# Nanobody substitutions against a nicotinamide-nucleotide amidohydrolase family protein

The target is a nicotinamide-nucleotide amidohydrolase family protein from Gammaproteobacteria, possibly a single domain of it. Its site combines a helical face, a neighbouring strand and flanking loops. The binder is a 126-residue nanobody, numbered sequentially rather than by an antibody scheme. All structures and binding effects come from computation, not experiment.

Target sequence: MVPATDTQQLAAELGALLSRKNWFVTTAESCTGGGIAYYLTAIAGSSAYVDRSFVTYSNKAKQQLLGVRSATLLQFGAVSDETVKEMAAGAALAANAQLAIAVSGIAGPGGGSAG

Starting nanobody: QVQLQESGGGLVAAGGSLRLSCAASGNSISNYVMGWYRQAPGKERELVASINPFDQTIYADSVKGRFTISRDNAKNTVYLAMASLKPEDTAVYYCAALLVEFLGPGIYLPGSEIYWGQGTQVTVSS

Predicted starting complex, target first:
């Protein structure tokens, strides 16, 4: 895990790059609860490159908000490379963003192991 | 590096149907986000529908329920099926392609360029 200050510096560097490109970034997070979006939006001026992000905890939310296919979820499960690719692609499409960052996994005490 | 050619436009009566085709050459469309845009006289070009490599789609509100985007990777072709056409749908329709890249499964980013077709005219008579 990157330390918090390194993560804040990376988010600021990403924001500067996105601003120069006139790009938007979006996120598709599951059990991280919006942690990536938190670091991105903590940067002053981030509204120039963050419009929206998605937290899709349930499989139904992944399908409805991000268009993840039911066959993908059935065959590979919610925590799989295949599902994460569809989450990222779906978020980029839904948010009209050039860059999308997706994570899916178990995090926090209720989900088994800390992520 | 991908070249796009639209076809299937024309004059159609209101309430009618039309199917646009976008034939791609020079590269496979299987890794591209494909889209249909339209531009009416005096207006800006607007997104009509888009489909990504995972068959996820988005539609402009004005066409939801009436238009369907699809693709056939074997024929390297994208389609726009248009039903219940209205005079307001009159425009030049453009096909567009943008390469999709992943840096690992969770990081999605675009290729450097959007490729455009030449456009096909759709005219809906009242």
């Amino acid at each position: 895990m990157v330390p918090a200050t390194d993560t804040q510096q990376l988010a600021a560097e990403l924001g500067a790059l996105l601003s120069r490109k006139n790009w938007f970034v979006t996120t598709a997070e599951s059990c991280t609860g919006g942690g990536i979006a938190y670091y991105l939006t903590a940067i002053a001026g981030s509204s120039a490159y963050v419009d929206r992000s998605f937290v899709t905890y349930s499989n139904k939310a992944k399908q409805q908000l991000l268009g993840v296919r039911s066959a993908t979820l059935l065959q590979f499960g919610a925590v799989s490379d295949e599902t994460v690719k569809e989450m990222a692609a779906g978020a980029a499409l839904a948010a009209n963003a050039q860059l999308a960052i997706a994570v899916s996994g178990i995090a926090g005490p209720g989900g088994g192991s800390a992520g | 590096q991908v070249q796009l050619q639209e076809s299937g436009g024309g004059l159609v009566a209101a309430g009618g149907s039309l199917r646009l085709s976008c034939a791609a050459s020079g590269n496979s469309i299987s890794n591209y986000v494909m889209g249909w845009y339209r531009q009416a006289p005096g207006k800006e070009r607007e997104l009509v529908a888009s489909i990504n490599p995972f068959d996820q789609t988005i539609y402009a509100d004005s066409v939801k329920g009436r238009f369907t985007i699809s693709r056939d990777n074997a024929k390297n072709t994208v389609y726009l099926a248009m039903a219940s056409l209205k005079p307001e749908d009159t425009a030049v329709y453009y096909c567009a392609a943008l390469l999709v890249e992943f840096l690992g499964p969770g990081i999605y980013l675009p290729g450097s360029e959007i490729y455009w077709g030449q456009g096909t005219q759709v005219t809906v008579s009242s």

Initially, the binder's CDR2 lies against the target's helical Glu86, Ala89 and Leu93. CDR3 reaches from target Asp81 and Lys85 to Trp23, forming backbone hydrogen bonds with Ala100 and Ala102 in the strand. Each variant is made from, and compared with, the template: the best design so far. All substitutions are in the binder.

## N52T, Y108L and L109I

Together, N52T, Y108L and L109I are predicted to be advantageous, and the variant becomes the template. In CDR2, Thr52 rests against target Ala89 and Leu93, which Asn52 only grazed; its methyl group plausibly suits this nonpolar patch. In CDR3, Leu108 gives up the tyrosine's packing with target Ala92 and Ala100 but retains Ala88, Ala89 and the backbone bond to Ala100. Ile109 loosens from target Leu99, while binder Gln56 trades two hydrogen bonds for contact with target Ala89. No single substitution can be credited.

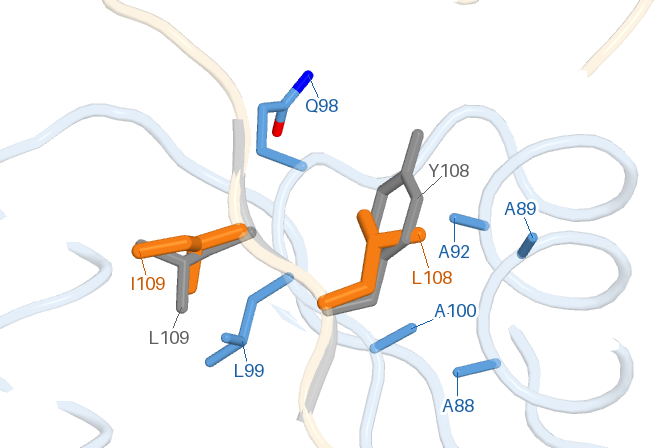
Y108L and L109I near target Ala88, Ala89 and Leu99, with old side chains gray, new ones orange and target residues blue. Dashes in these pictures mark polar contacts in a single prediction; a bond that most other predictions lack is treated as absent in the text.

## P105R and L108K

P105R with L108K is predicted to be severely damaging. No reliable pose emerges. In the template, Pro105 lies against target Asp81 and Lys85, and Leu108 covers target Ala88 and Ala89. Placing a charge on those alanines may be costly, as may losing proline's rigidity.

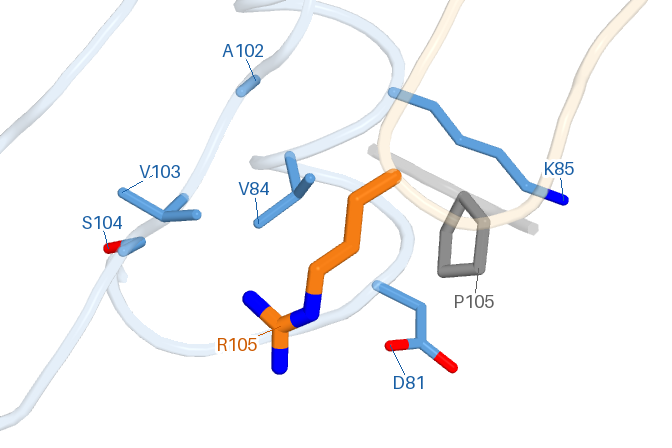
P105R beside target Asp81, Val84 and Lys85.

## F54Y, I58M and I107N

The combination of F54Y, I58M and I107N is predicted to be highly damaging, leaving the binder's placement uncertain. The template's Phe54 spans target Arg69, Lys85, Glu86 and Ala89, Ile58 meets target Leu93, and Ile107 skims the strand. Added polarity or flexibility could be responsible, but the effects cannot be separated.

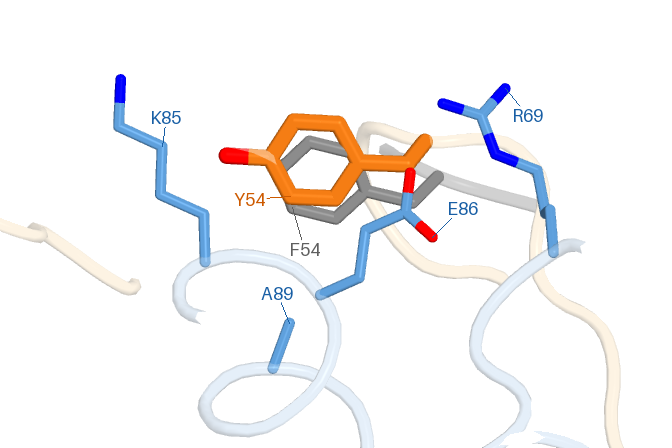
F54Y among target Arg69, Lys85, Glu86 and Ala89.

## S50T and L108I

Heavy damage is predicted for S50T with L108I. Thr50, like serine, hardly reaches target Leu93, and Ile108 keeps leucine's contacts. Elsewhere, binder Thr52 loses target Leu93 and Phe54 loses target Arg69, although Val33 gains Leu93 and Gln56 rearranges. The two β-branched side chains may shift the loops, but the contacts explain the size of the effect poorly.

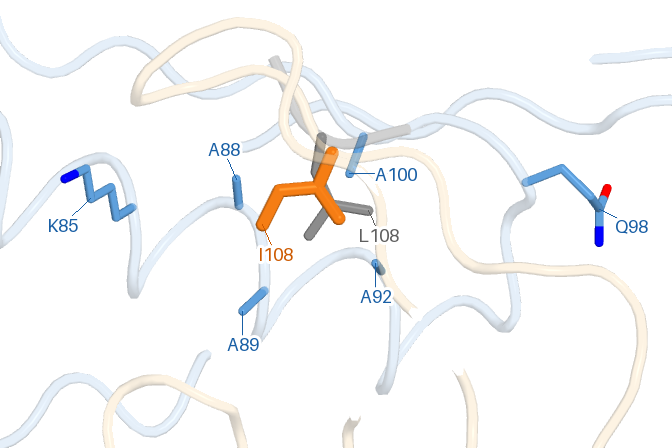
L108I near target Ala88, Ala89 and Ala100.

## I58K and L98H

I58K and L98H are predicted to be advantageous, and both enter the template. Lys58 preserves isoleucine's packing against target Leu93 and adds a hydrogen bond to its backbone. Lysine plausibly fits because its hydrocarbon stem can cover the leucine while its amine reaches a carbonyl. Binder Pro105 also gains a backbone bond with target Lys85. Binder position 98 has no stable target contact before or after, though an indirect contribution remains possible.

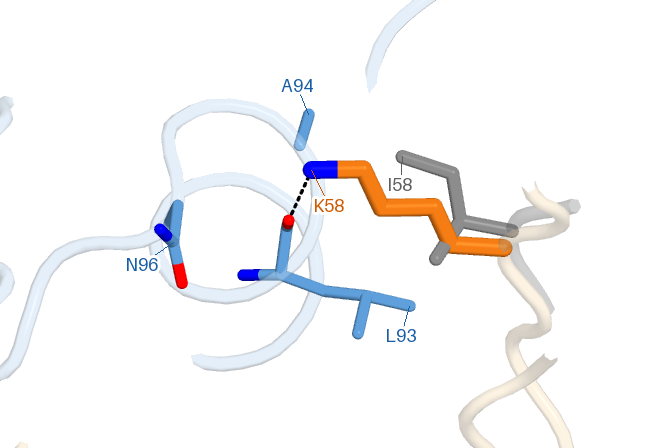
I58K beside target Leu93, Ala94 and Asn96.

## F54Y and G106L

Pairing F54Y with G106L is predicted to be damaging. Tyr54 keeps the phenylalanine's partners. Leu106 lies against target Leu99 and Ile101 but loses glycine's backbone bond to Ala102. Binder Pro105 takes over that bond and leaves target Asp81 and Lys85, while Ile107 moves onto target Ala88 and Ala89. This suggests that CDR3 slips along the strand to accommodate the leucine.

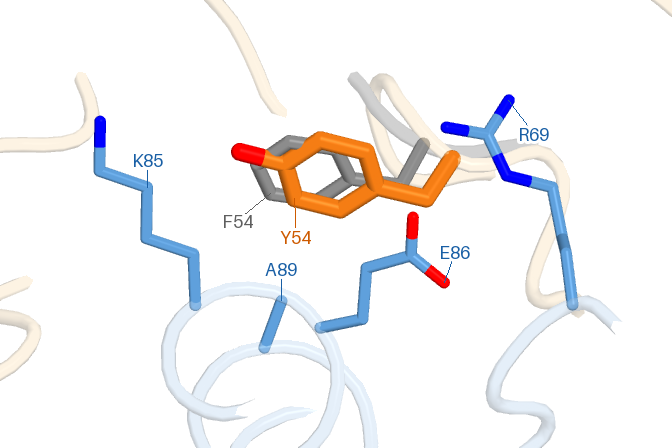
F54Y with target Arg69, Lys85, Glu86 and Ala89.

## T52S, F54I and L108F

T52S, F54I and L108F together are predicted to be severely damaging. The complex cannot be modelled with confidence. Serine removes a methyl group near target Leu93, isoleucine replaces the ring lying across the helix, and phenylalanine adds bulk at target Ala88 and Ala89. Bulk alone is a doubtful explanation, since the starting design accommodates Tyr108.

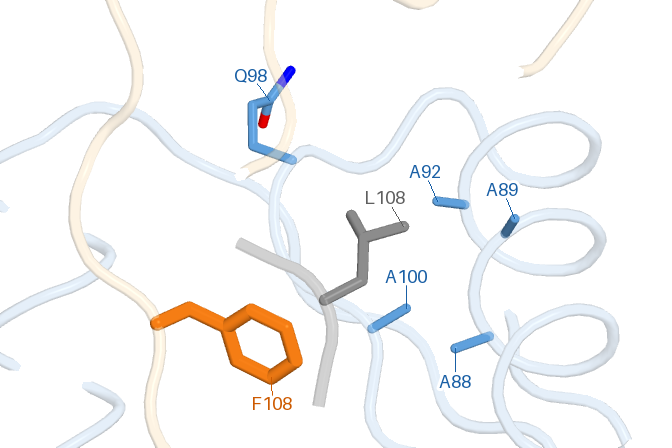
L108F laid onto the template's pose, near target Ala88, Ala89 and Ala92.

## S50N, F54A and F102L

A variant carrying S50N, F54A and F102L is predicted to suffer severe damage, and it adopts no dependable pose. Binder Ser50 is peripheral, but both phenylalanines lie against target Lys85. Their rings probably cover the hydrocarbon part of that side chain better than smaller replacements can.

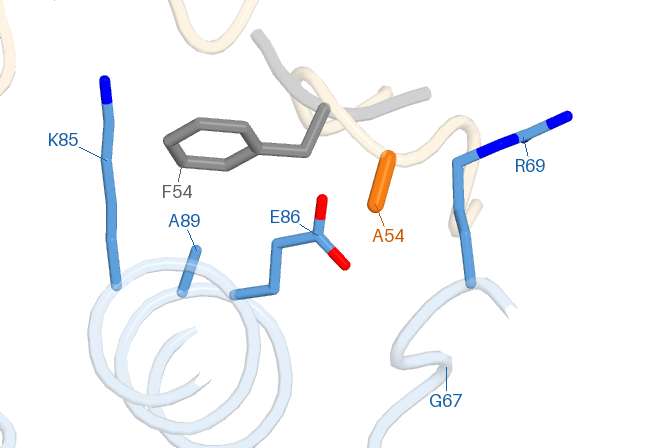
F54A near target Arg69, Lys85, Glu86 and Ala89.

## F54Y and Q56T

F54Y with Q56T is predicted to be strongly damaging. Tyr54 loses target Lys85. Thr56 bonds to the backbone of target Gly67 and touches Leu93, but forfeits glutamine's hydrogen bonds to the Leu66 and Glu86 backbones. Threonine appears too short to bridge those groups.

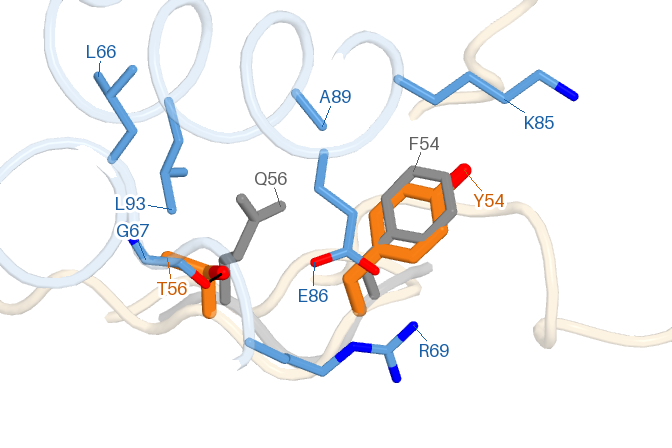
Q56T and F54Y near target Leu66, Gly67, Lys85 and Glu86.

## T52R, D55Y and L108M

For T52R, D55Y and L108M, the predicted effect is highly damaging, with no well-defined binding arrangement. Arginine may crowd the space beside target Leu93, tyrosine removes a negative charge near target Arg69, and methionine brings a more flexible chain to target Ala88 and Ala89. Any could contribute.

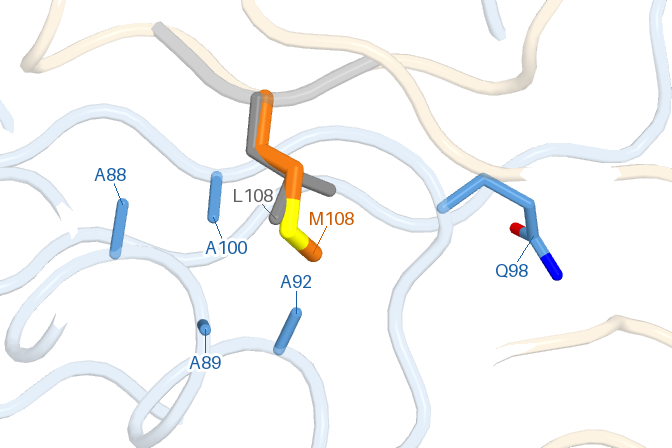
L108M beside target Ala88, Ala89 and Ala92.

## Q56N, P105G and I109L

Q56N, P105G and I109L are jointly predicted to be very damaging. The shorter Asn56 bonds to the backbones of target Leu66 and Gly67 but no longer reaches Glu86 or Ala89. Gly105 only brushes target Asp81 and Lys85, where proline sat firmly. Leu109 keeps target Leu99, so the other two substitutions are the likelier causes.

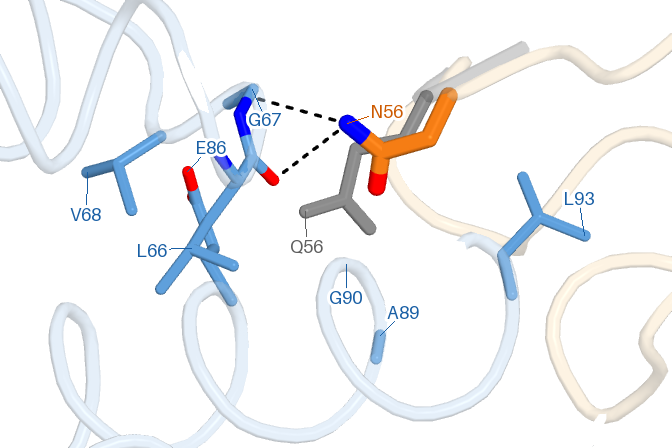
Q56N among target Leu66, Gly67, Glu86 and Ala89.

## G106S and I107L

G106S and I107L are predicted to be tolerated, with essentially no net change, and the template stays as it is. Ser106 keeps the backbone bond to target Ala102 and adds a side-chain bond there, while Leu107 settles more closely on target Leu99. Binder Pro105 loses its backbone bond with target Lys85. Serine is apparently small enough to preserve the strand pairing.

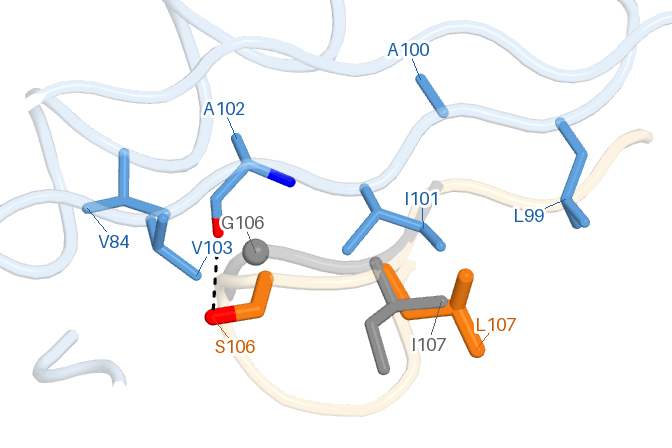
G106S and I107L along target Leu99, Ala100, Ile101 and Ala102.

## T52H and I109S

Severe damage is predicted from T52H with I109S. His52 still meets target Leu93, but binder Lys58 loses its hydrogen bond there and Gln56 loses target Ala89, suggesting that the larger ring displaces its neighbours. Small, polar Ser109 gives up most of isoleucine's contact with target Leu99.

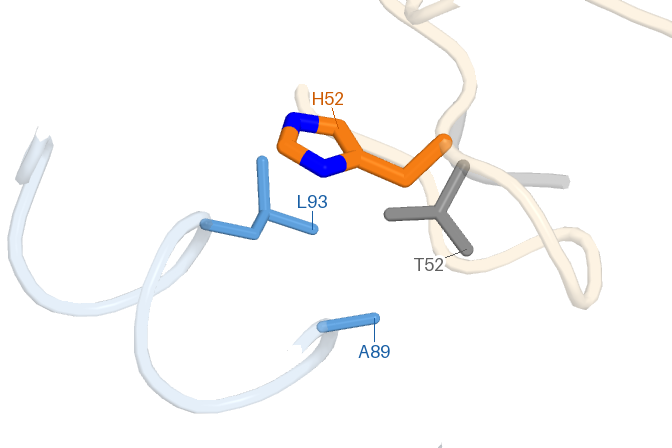
T52H beside target Ala89 and Leu93.

## Q56N and L108I

Combining Q56N with L108I is predicted to be strongly damaging. Asn56 retains the bond to target Leu66 but again loses Glu86 and Ala89, consistent with insufficient reach. Ile108 keeps leucine's contacts and adds packing with target Ala100, while binder Ile109 replaces Pro110 against target Trp23. The extra packing evidently does not compensate.

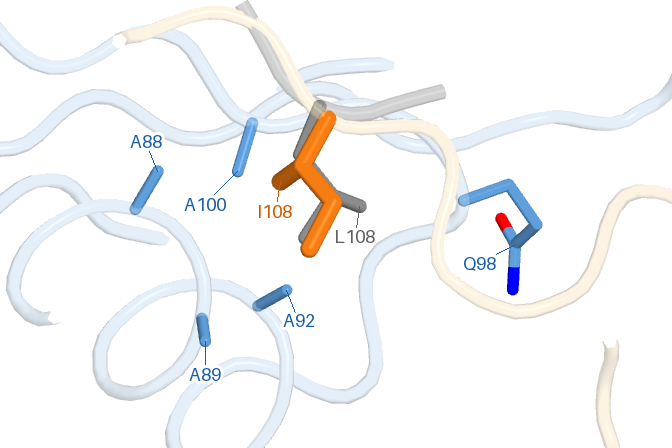
L108I with target Ala88, Ala89, Ala92 and Ala100.

## L99E and I114E

L99E and I114E are predicted to be advantageous, and both are carried into the template. Neither CDR3 position contacts the target consistently before or after, so contacts do not explain the gain. Glutamates may suit solvent exposure better than hydrophobic side chains, or may alter the loop's shape or electrostatics.

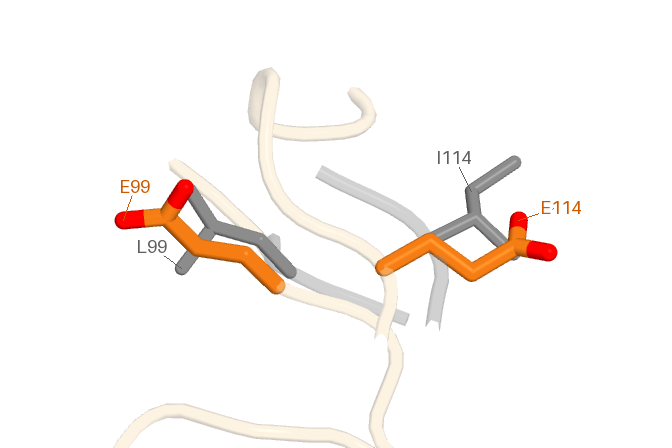
L99E and I114E, with no target residue close enough to be drawn.

## Q56L and G106M

Q56L with G106M is predicted to be severely damaging, and no trustworthy pose results. Leucine lacks the amide that bonds to the backbones of target Leu66 and Glu86. Methionine adds bulk where glycine pairs with target Ala102 and may disturb that pairing.

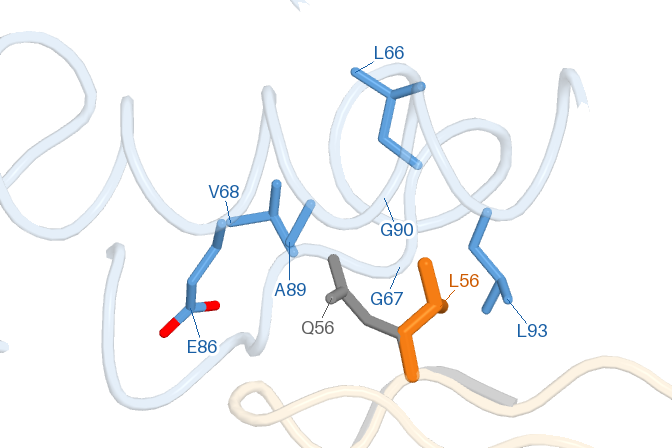
Q56L laid onto the template's pose, near target Leu66, Gly67 and Glu86.

## F54L, G106P and L108G

F54L, G106P and L108G are predicted to be highly damaging as a set. The binder's position is unresolved. Leucine removes the ring over target Lys85 and Glu86, proline lacks a backbone NH for strand pairing, and glycine leaves target Ala88 and Ala89 uncovered, so several anchors probably weaken at once.

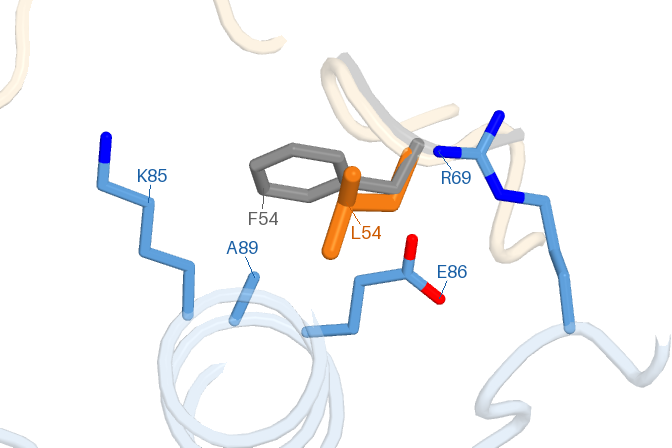
F54L laid onto the template's pose, near target Arg69, Lys85, Glu86 and Ala89.

## The resulting design

The best design carries N52T, I58K, L98H, L99E, Y108L, L109I and I114E. It is predicted to be far better than the starting nanobody, and its interface is modelled with confidence.

Final nanobody: QVQLQESGGGLVAAGGSLRLSCAASGNSISNYVMGWYRQAPGKERELVASITPFDQTKYADSVKGRFTISRDNAKNTVYLAMASLKPEDTAVYYCAAHEVEFLGPGILIPGSEEYWGQGTQVTVSS

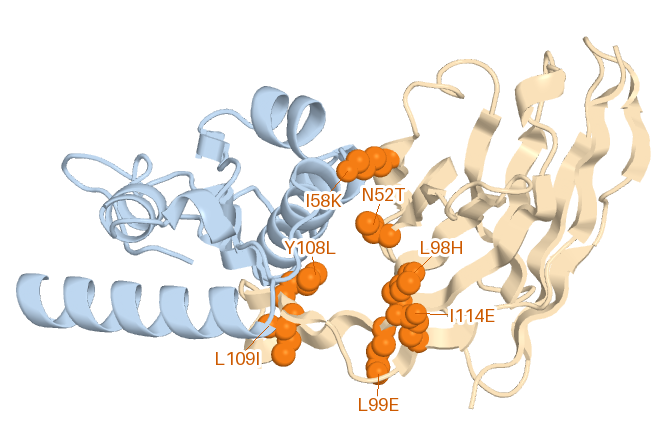
The whole final complex, with the target pale blue, the binder pale orange and side chains that differ from the start as orange spheres.

## What the target wants from a binder

Because every variant combines substitutions, preferences at individual positions remain inferences. In CDR2, the predictions favor a compact Thr52 against target Leu93, and Phe54 across target Arg69, Lys85, Glu86 and Ala89. They favor Gln56, whose amide reaches the backbones of target Leu66 and Glu86, and Lys58, which both covers and bonds to target Leu93.

In CDR3, they favor Phe102 and Pro105 against target Lys85, glycine or serine at 106 pairing with target Ala102, and Leu108 covering target Ala88 and Ala89 while bonding to Ala100. A hydrophobic residue at 109 suits target Leu99, and Pro110 meets target Trp23 and Gln98. Away from the interface, glutamates at binder positions 99 and 114 are favored as a pair.

The predictions argue against large residues at binder positions 52 and 106, shorter or nonpolar ones at 56, and glycine at 105. Every variant replacing Phe54 or Leu108 fares worse, even with changes as conservative as Phe to Tyr or Leu to Ile.